# Tracing side-chain replacements in a nanobody against phosphate acetyltransferase

The target was a bacterial phosphate acetyltransferase: MEIGQSAELRRRIGAAELAGFAALSGGPVPRHVPGPMLAALVSHLLGVELPGPGTNYLKQDLAFPAPAPPDTELTARVEITRLRPESRLVDLWASCRLPDGTVVCEGRALVKAPAEAFCRS

The starting nanobody, numbered sequentially along its chain, was: EVQLVESGGGVVQPGGSLRLSCAASGFTISEYVMYWYRQAAGIERELIASIEPASYPYYVDSVKGRFTISRDNSENTMYLQMNSLRAEDTGLYYCAKYDPSLSRDRGVPSPDGFVWGQGTLVTVSS

The two are predicted to dock like this:
Amino acid sequence: MEIGQSAELRRRIGAAELAGFAALSGGPVPRHVPGPMLAALVSHLLGVELPGPGTNYLKQDLAFPAPAPPDTELTARVEITRLRPESRLVDLWASCRLPDGTVVCEGRALVKAPAEAFCRS
Amino acid sequence: EVQLVESGGGVVQPGGSLRLSCAASGFTISEYVMYWYRQAAGIERELIASIEPASYPYYVDSVKGRFTISRDNSENTMYLQMNSLRAEDTGLYYCAKYDPSLSRDRGVPSPDGFVWGQGTLVTVSS
């Protein structure tokens, strides 16, 4: 891993996903993508892509500057901003954007990565 | 107190270049997403570019390849280098940041959390 390394995904959250969220949470079907679903995209990147499997989530400090409409392609991205290999700590910036560039989620993540993630091939 | 002051606007011919500046005070620009918006007459403000704390830039398609966003952390200043200007680029250009302390709702956005500068006018005409 190195500073500036990044991962991203693209995801569309539509009526089926929002209905599932409402069923799980016990509330009405949301009109916009809820913050917890946007945060889940960030957590997916951290746990699957960068640093990847075996990562422990220590802190996520996220804000939601604009509403995320349903059925719109979201781009979630994480980028390494700091590395502390001796403690296996990784600081990342996280964001989710609409196709027009509007930021619907932004903030910082702190994770503890497995030792294997620091062994760069 | 958070303040943003834009400068560098002016009148330029099509194909010309301008460099806009956004001087920030009351916060450290390298710690936030910094935004450039523009507003043409009779139209709502539109996002044109942003830069993340990790220096990752974003551009809308209409300016990609022509505009470059950057910042100078020692001057606490963001820039927008605008090349190959077109008449459609005419408008009032604003810089902005989002301040989550002004936002009240978890998971429900508040546009009132944005802090804006006063804007700098760019006019592209022959």

All structures and changes in binding described here came from computation, not measurement.

## 1. Ser55Gly/Ser103Ala

When Ser55Gly/Ser103Ala was introduced into the starting nanobody, predicted binding improved. Neither position, in CDR2 and CDR3 respectively, touched the target consistently before or after, so contacts did not explain the gain. This variant became the parent, the best design so far and the base for further replacements.

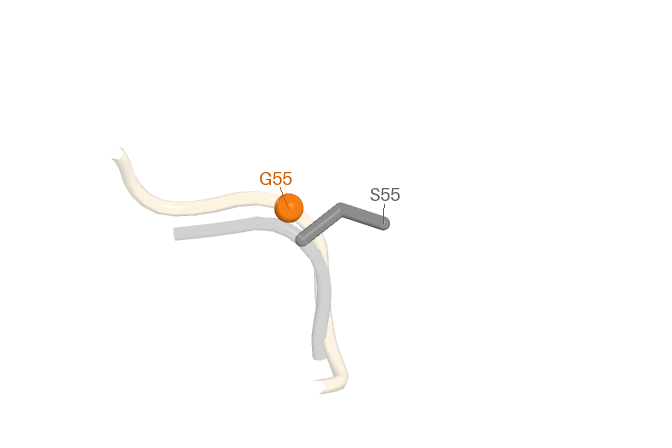
Ser55Gly is shown with the old side chain gray and the new orange; target residues, blue in close-ups, are too distant to be drawn here. The close-ups each come from a single predicted structure, whose polar contacts are dashed; the text goes by what most predictions agree on, which may be fewer bonds.

## 2. Ile29Phe/Val33Leu

In the Ile29Phe/Val33Leu variant, modelled binding was stronger than in the parent. Within CDR1, position 29 still made no lasting contact, while Leu33 rested against target Trp93 as valine had. Their neighbours gained: binder Glu31 formed a salt bridge with target Arg108, and binder Tyr32 settled against Trp93. The larger side chains may have adjusted the loop, though neither could be credited alone. Both were carried forward.

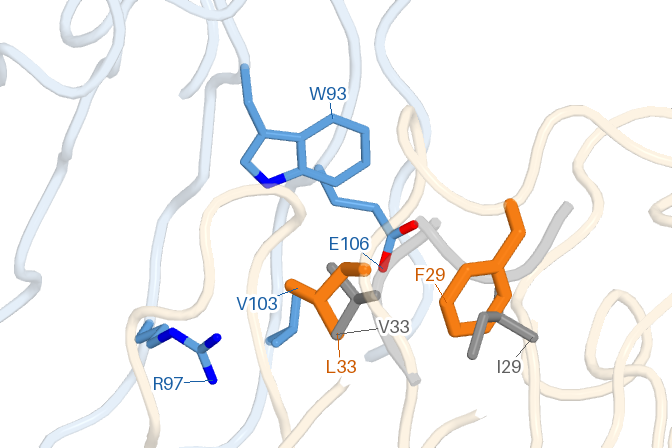
Val33Leu and Ile29Phe are shown with target Trp93, Arg97, Val103 and Glu106.

## 3. Tyr56Asn/Ser110Phe

With Tyr56Asn/Ser110Phe included, the nanobody was expected to bind less well than the parent. Asn56 in CDR2 still met target Arg77, but had no aromatic ring to offer it. In CDR3, Phe110 reached target His32, Ala66 and Pro67, while the backbone hydrogen bond from position 110 to target Phe64 disappeared. Binder Pro109 also lost Ala66 and Pro67, suggesting that phenylalanine had displaced it. The parent was kept.

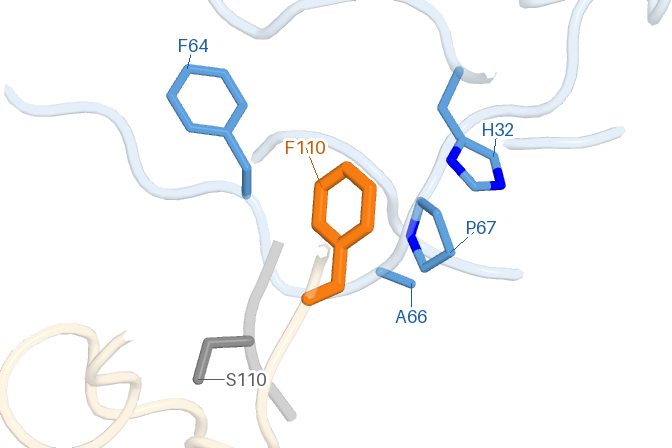
Ser110Phe is shown with target His32, Phe64, Ala66 and Pro67.

## 4. Ser30Gly/Pro57Thr

For Ser30Gly/Pro57Thr, predicted affinity went up relative to the parent. Neither position 30 in CDR1 nor position 57 in CDR2 held a steady target contact in either design. Adding glycine and removing proline both allow more backbone conformations, which might have helped the loops settle, but the contacts offered no explanation. This variant became the parent.

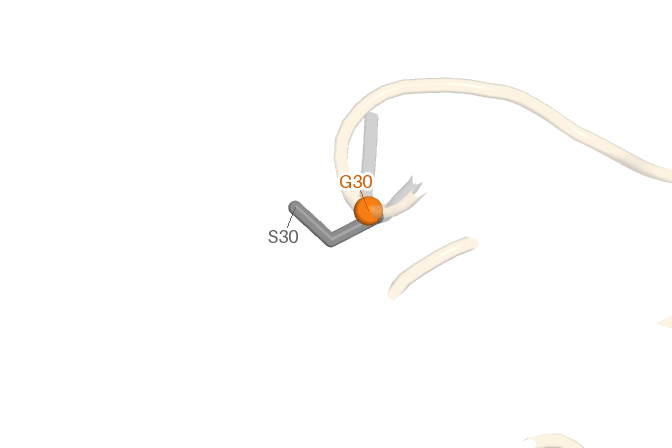
Ser30Gly is shown with no target residue near enough to be drawn.

## 5. Tyr32Met/Pro109Leu

The Tyr32Met/Pro109Leu variant's computed affinity declined sharply relative to the parent. Met32 in CDR1 only grazed target Trp93, and Leu109 in CDR3 lost proline's packing against target Ala66 and Pro67. Binder Glu31, Ala54 and Pro100 also lost interactions, which new packing by binder Leu33 and Tyr98 apparently could not offset. With both loops disturbed, neither replacement could be blamed alone, and both were dropped.

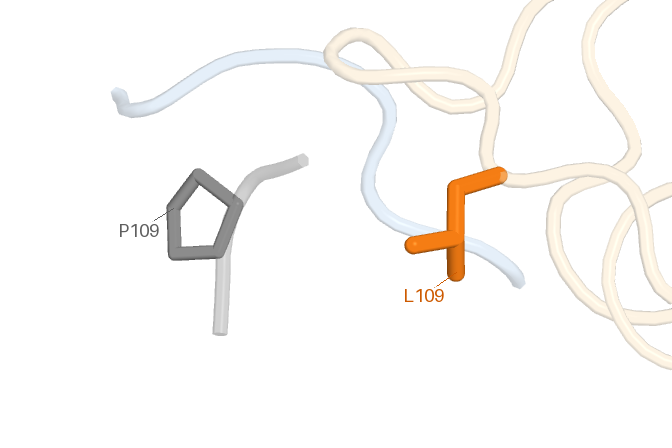
Pro109Leu is shown with the parent laid onto the new pose and no target residue near enough to be drawn.

## 6. Tyr35Val/Pro53Lys

Next to the parent, the Tyr35Val/Pro53Lys variant was predicted to bind far worse. It could not be placed reliably on the target, so only the old contacts offered clues. Tyr35 in CDR1 had packed against target Val103 and hydrogen-bonded to Glu106, a bond valine's side chain cannot make. Pro53 in CDR2 had sat against target Thr81 and Trp93, where a long, charged lysine might fit poorly. The parent remained.

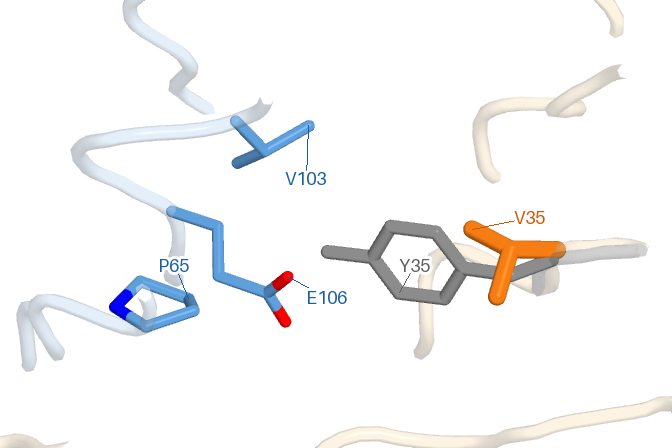
Tyr35Val is shown laid onto the parent's pose, with target Pro65, Val103 and Glu106.

## 7. Leu33Thr/Ala54Tyr

When Leu33Thr/Ala54Tyr was introduced into the parent, predicted binding weakened greatly. Thr33 in CDR1 traded packing against target Trp93 for a hydrogen bond to Glu106. Tyr54 in CDR2 reached target Thr81 but gave up alanine's packing and backbone hydrogen bond with Glu79. Binder Glu31 and Tyr32 also lost target Arg108 and Trp93, respectively. The new contacts seemed poor compensation for the old fit, and neither replacement was kept.

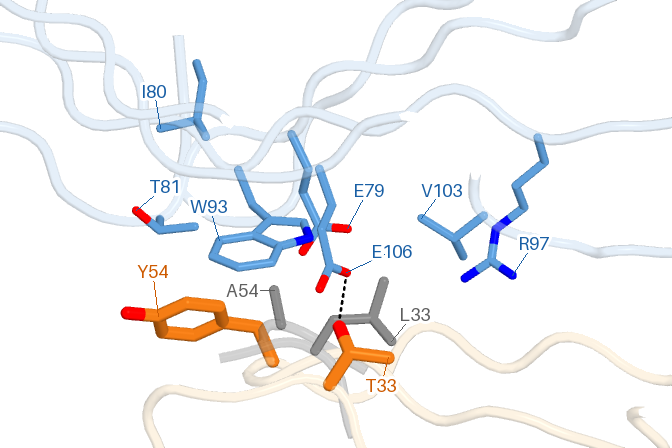
Ala54Tyr and Leu33Thr are shown with target Glu79, Ile80, Thr81, Trp93, Arg97, Val103 and Glu106.

## 8. Glu31Gln/Ser110Met

In the Glu31Gln/Ser110Met variant, modelled binding was weaker than in the parent. Gln31 in CDR1 still lay against target Arg108 and added a hydrogen bond to it, while Met110 in CDR3 preserved the backbone bond to target Phe64. The contacts thus showed no obvious loss. Removing a negative charge near arginine might have mattered, but so might the larger methionine. The variant was set aside.

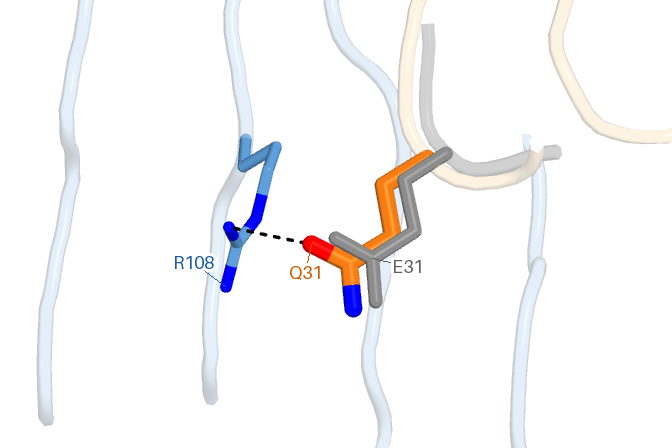
Glu31Gln is shown with target Arg108.

## 9. Ala54Pro/Tyr98Asp

With Ala54Pro/Tyr98Asp included, expected affinity fell far below the parent's. Pro54 in CDR2 touched target Glu79, Thr81 and Trp93 but lost the backbone hydrogen bond to Glu79, consistent with proline having no amide hydrogen. Asp98 in CDR3 kept target Pro65, lost Ala63 and brought a negative charge close to Glu106, probably causing repulsion. Binder Glu31, Tyr32 and Leu33 all lost packing too. Both replacements were discarded.

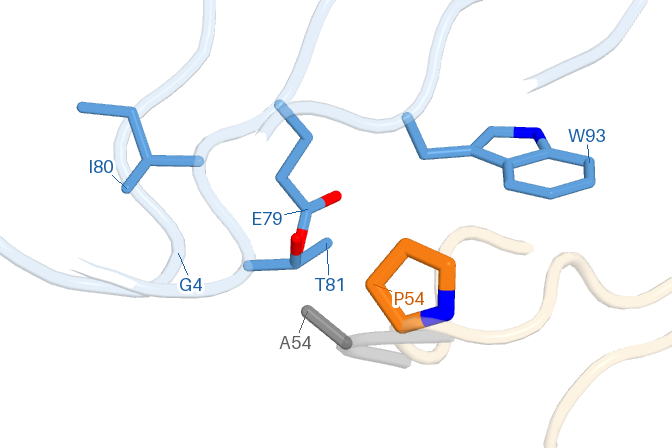
Ala54Pro is shown with target Gly4, Glu79, Ile80, Thr81 and Trp93.

## 10. Leu33Val/Gly55Ser

For Leu33Val/Gly55Ser, which restored two starting residues, predicted affinity dropped steeply from the parent's. Val33 still met target Trp93, while Ser55 lost glycine's faint touch on target Glu79. The clearer changes were next door: binder Glu31 left target Arg108, binder Tyr32 left Trp93, and binder Ala54 lost its backbone bond to Glu79. Leu33, Gly55 or both therefore seemed to position their neighbours, and both stayed in the parent.

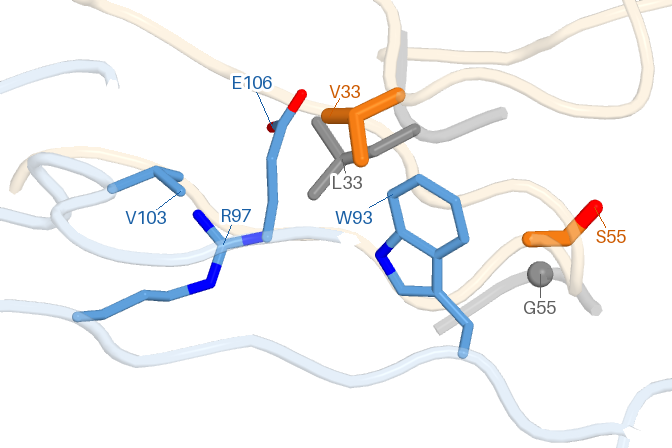
Leu33Val and Gly55Ser are shown with target Trp93, Arg97, Val103 and Glu106.

## 11. Pro53Gln/Val108Trp

The Pro53Gln/Val108Trp variant's computed affinity declined greatly relative to the parent. Gln53 retained target Trp93 but lost Thr81, and the interactions of binder Glu31, Tyr32 and Ala54 suffered as in the preceding variant. In CDR3, Trp108 merely brushed target Phe64, as valine had, so its bulk bought no evident packing. Proline's rigid ring may have helped shape CDR2, although its effect was not isolated. The parent was retained.

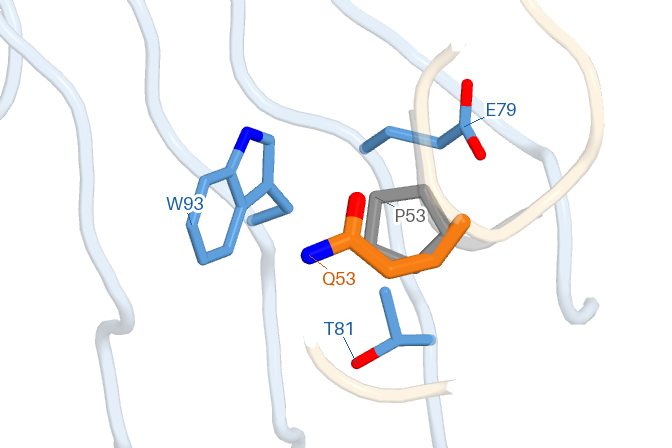
Pro53Gln is shown with target Glu79, Thr81 and Trp93.

## 12. Tyr58Phe/Pro109Tyr

Next to the parent, the Tyr58Phe/Pro109Tyr variant was predicted to bind about equally well. Lacking the hydroxyl, Phe58 in CDR2 lost the hydrogen bonds to the backbone of target Pro99, Asp100 and Gly101, yet still packed against the latter two. Tyr109 in CDR3 kept target Ala66 and Pro67 and added Phe64. Either those bonds contributed little or the added packing offset their loss. The parent was unchanged.

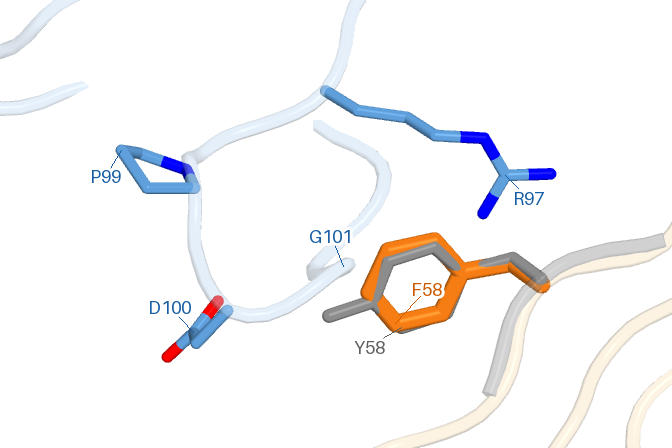
Tyr58Phe is shown with target Arg97, Pro99, Asp100 and Gly101.

## 13. Pro53Arg/Pro109Phe

When Pro53Arg/Pro109Phe was introduced into the parent, predicted binding became much weaker, and no trustworthy arrangement of the complex emerged. Because binder position 109 had just accommodated tyrosine, suspicion fell more on Arg53. That long, charged side chain may have suited target Thr81 and Trp93 much less well than compact proline. Neither replacement went forward.

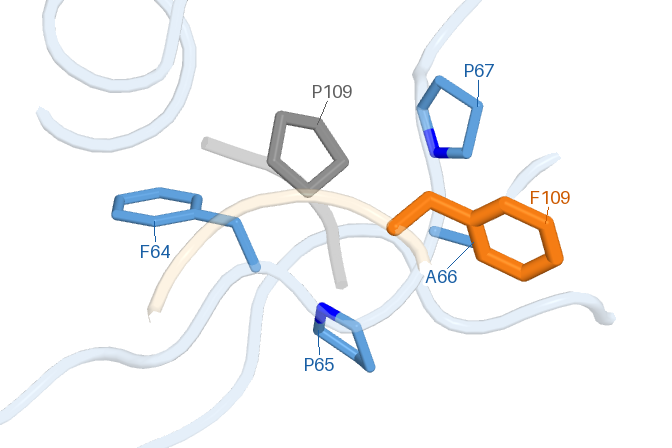
Pro109Phe is shown with target Phe64, Pro65, Ala66 and Pro67.

## 14. Tyr35Trp/Pro109Ile

In the Tyr35Trp/Pro109Ile variant, modelled binding was far weaker than in the parent. Trp35 still covered target Val103 but made no hydrogen bond to Glu106, and binder Glu31 lost target Arg108. Ile109 maintained packing against target Ala66 and Pro67 and added His32. This suggested, without proving it, that position 35 needed tyrosine's hydroxyl and shape rather than just an aromatic ring. The parent was kept.

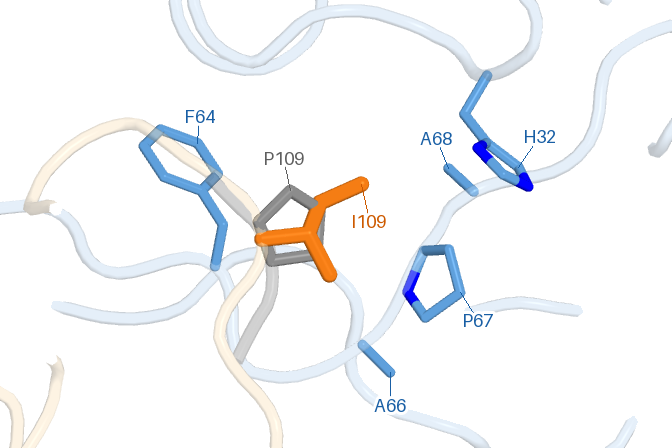
Pro109Ile is shown with target His32, Phe64, Ala66, Pro67 and Ala68.

## 15. Glu31Asp/Glu52Asp

With Glu31Asp/Glu52Asp included, the nanobody was expected to bind far less well than the parent, and its placement was uncertain. Glu52 in CDR2 had formed salt bridges with target Arg77 and Arg97, hydrogen-bonded to Ser95 and packed against Trp93, despite the nearby negative charge of target Glu79. Aspartate keeps the charge but is one carbon shorter, so it may have failed to reach these partners. Shortening binder Glu31 beside target Arg108 could also have contributed. Both glutamates were retained.

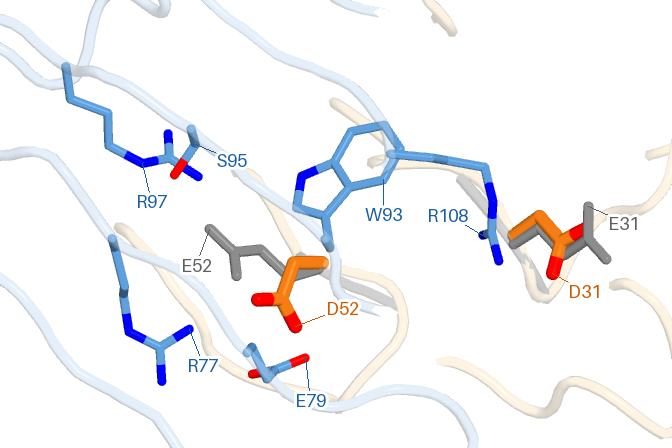
Glu52Asp and Glu31Asp are shown laid onto the parent's pose, with target Arg77, Glu79, Trp93, Ser95, Arg97 and Arg108.

## 16. Glu31Ile/Glu52Ala

For Glu31Ile/Glu52Ala, predicted affinity was far below the parent's, again without a dependable model of the complex. Alanine could supply neither the salt bridges nor the side-chain hydrogen bond of binder Glu52, and isoleucine removed the negative charge beside target Arg108. Both charge and reach seemed to matter, though the two positions' shares remained unresolved. The variant was dropped.

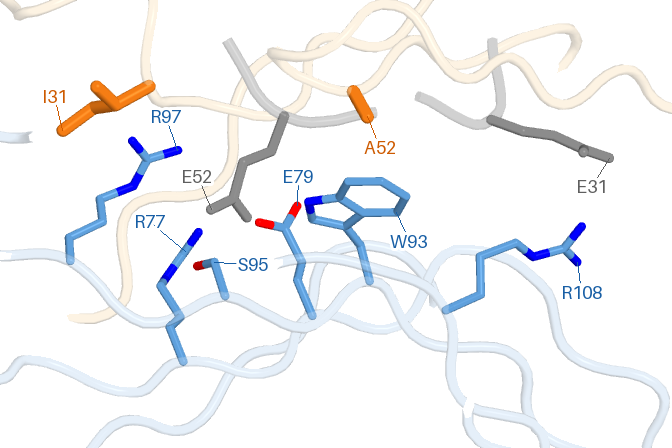
Glu52Ala and Glu31Ile are shown with target Arg77, Glu79, Trp93, Ser95, Arg97 and Arg108.

## 17. Tyr56Phe/Pro109Gly

The Tyr56Phe/Pro109Gly variant's computed affinity was on par with the parent's. Phe56 in CDR2 still lay against target Arg77, suggesting that the hydroxyl was dispensable. Gly109 only skimmed target Phe64 through Pro67, while binder Tyr98 gained packing against Phe64. Binder Ala54 lost its backbone bond to target Glu79, so neither that bond nor Pro109 appeared essential. The parent stayed in place.

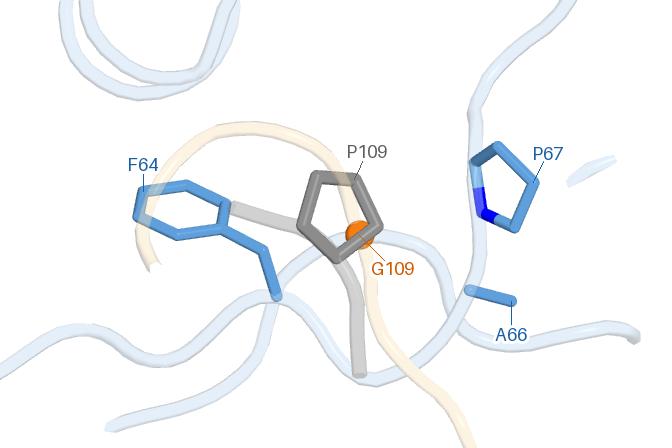
Pro109Gly is shown with target Phe64, Ala66 and Pro67.

## The final design and the target's preferences

The best design overall was variant 4: EVQLVESGGGVVQPGGSLRLSCAASGFTFGEYLMYWYRQAAGIERELIASIEPAGYTYYVDSVKGRFTISRDNSENTMYLQMNSLRAEDTGLYYCAKYDPSLARDRGVPSPDGFVWGQGTLVTVSS

It carried Ile29Phe/Ser30Gly/Val33Leu/Ser55Gly/Pro57Thr/Ser103Ala and was predicted to bind far better than the starting nanobody, with a confidently modelled interface. Of the new residues, only Leu33 contacted the target steadily, so much of the gain may have come through loop shape.

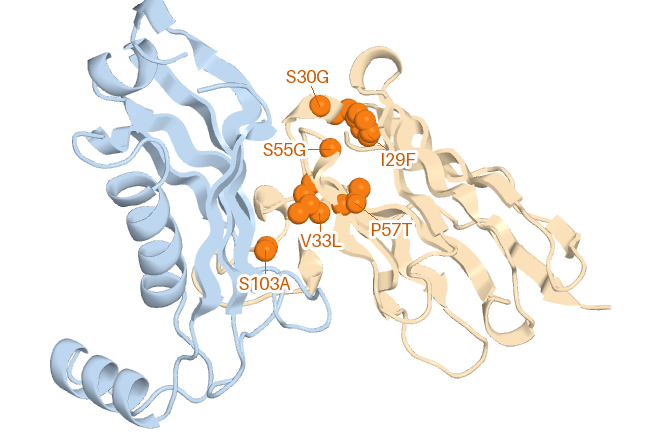
The final complex is shown with the target pale blue, the binder pale orange and side chains that differ from the start as orange spheres.

The predictions favored a binder that surrounded target Trp93 with an aromatic Tyr32, a hydrophobic Leu33 and a compact Pro53. They favored glutamate at binder position 52 to reach target Arg77, Ser95 and Arg97, glutamate at 31 beside target Arg108, and tyrosine at 35 to serve both target Val103 and Glu106. Small residues appeared to suit binder positions 54 and 55, while either tyrosine or phenylalanine served at 56 and 58.

In CDR3, the favored design placed Tyr98, Pro100, Pro109 and Phe114 along the nonpolar target stretch from Ala63 to Pro67. Binder Ser110 added a backbone hydrogen bond to target Phe64, and binder Arg106 a salt bridge to target Asp61. Binder position 109 accepted tyrosine or glycine in the pairings tried.

Because replacements came in pairs, each single-position lesson remained an inference. Within that limit, the predictions favored avoiding shortened or neutral residues at binder positions 31 and 52, long polar side chains at 53, loss of tyrosine at 35, extra bulk at 54 or 110, and a negative charge at 98 near target Glu106.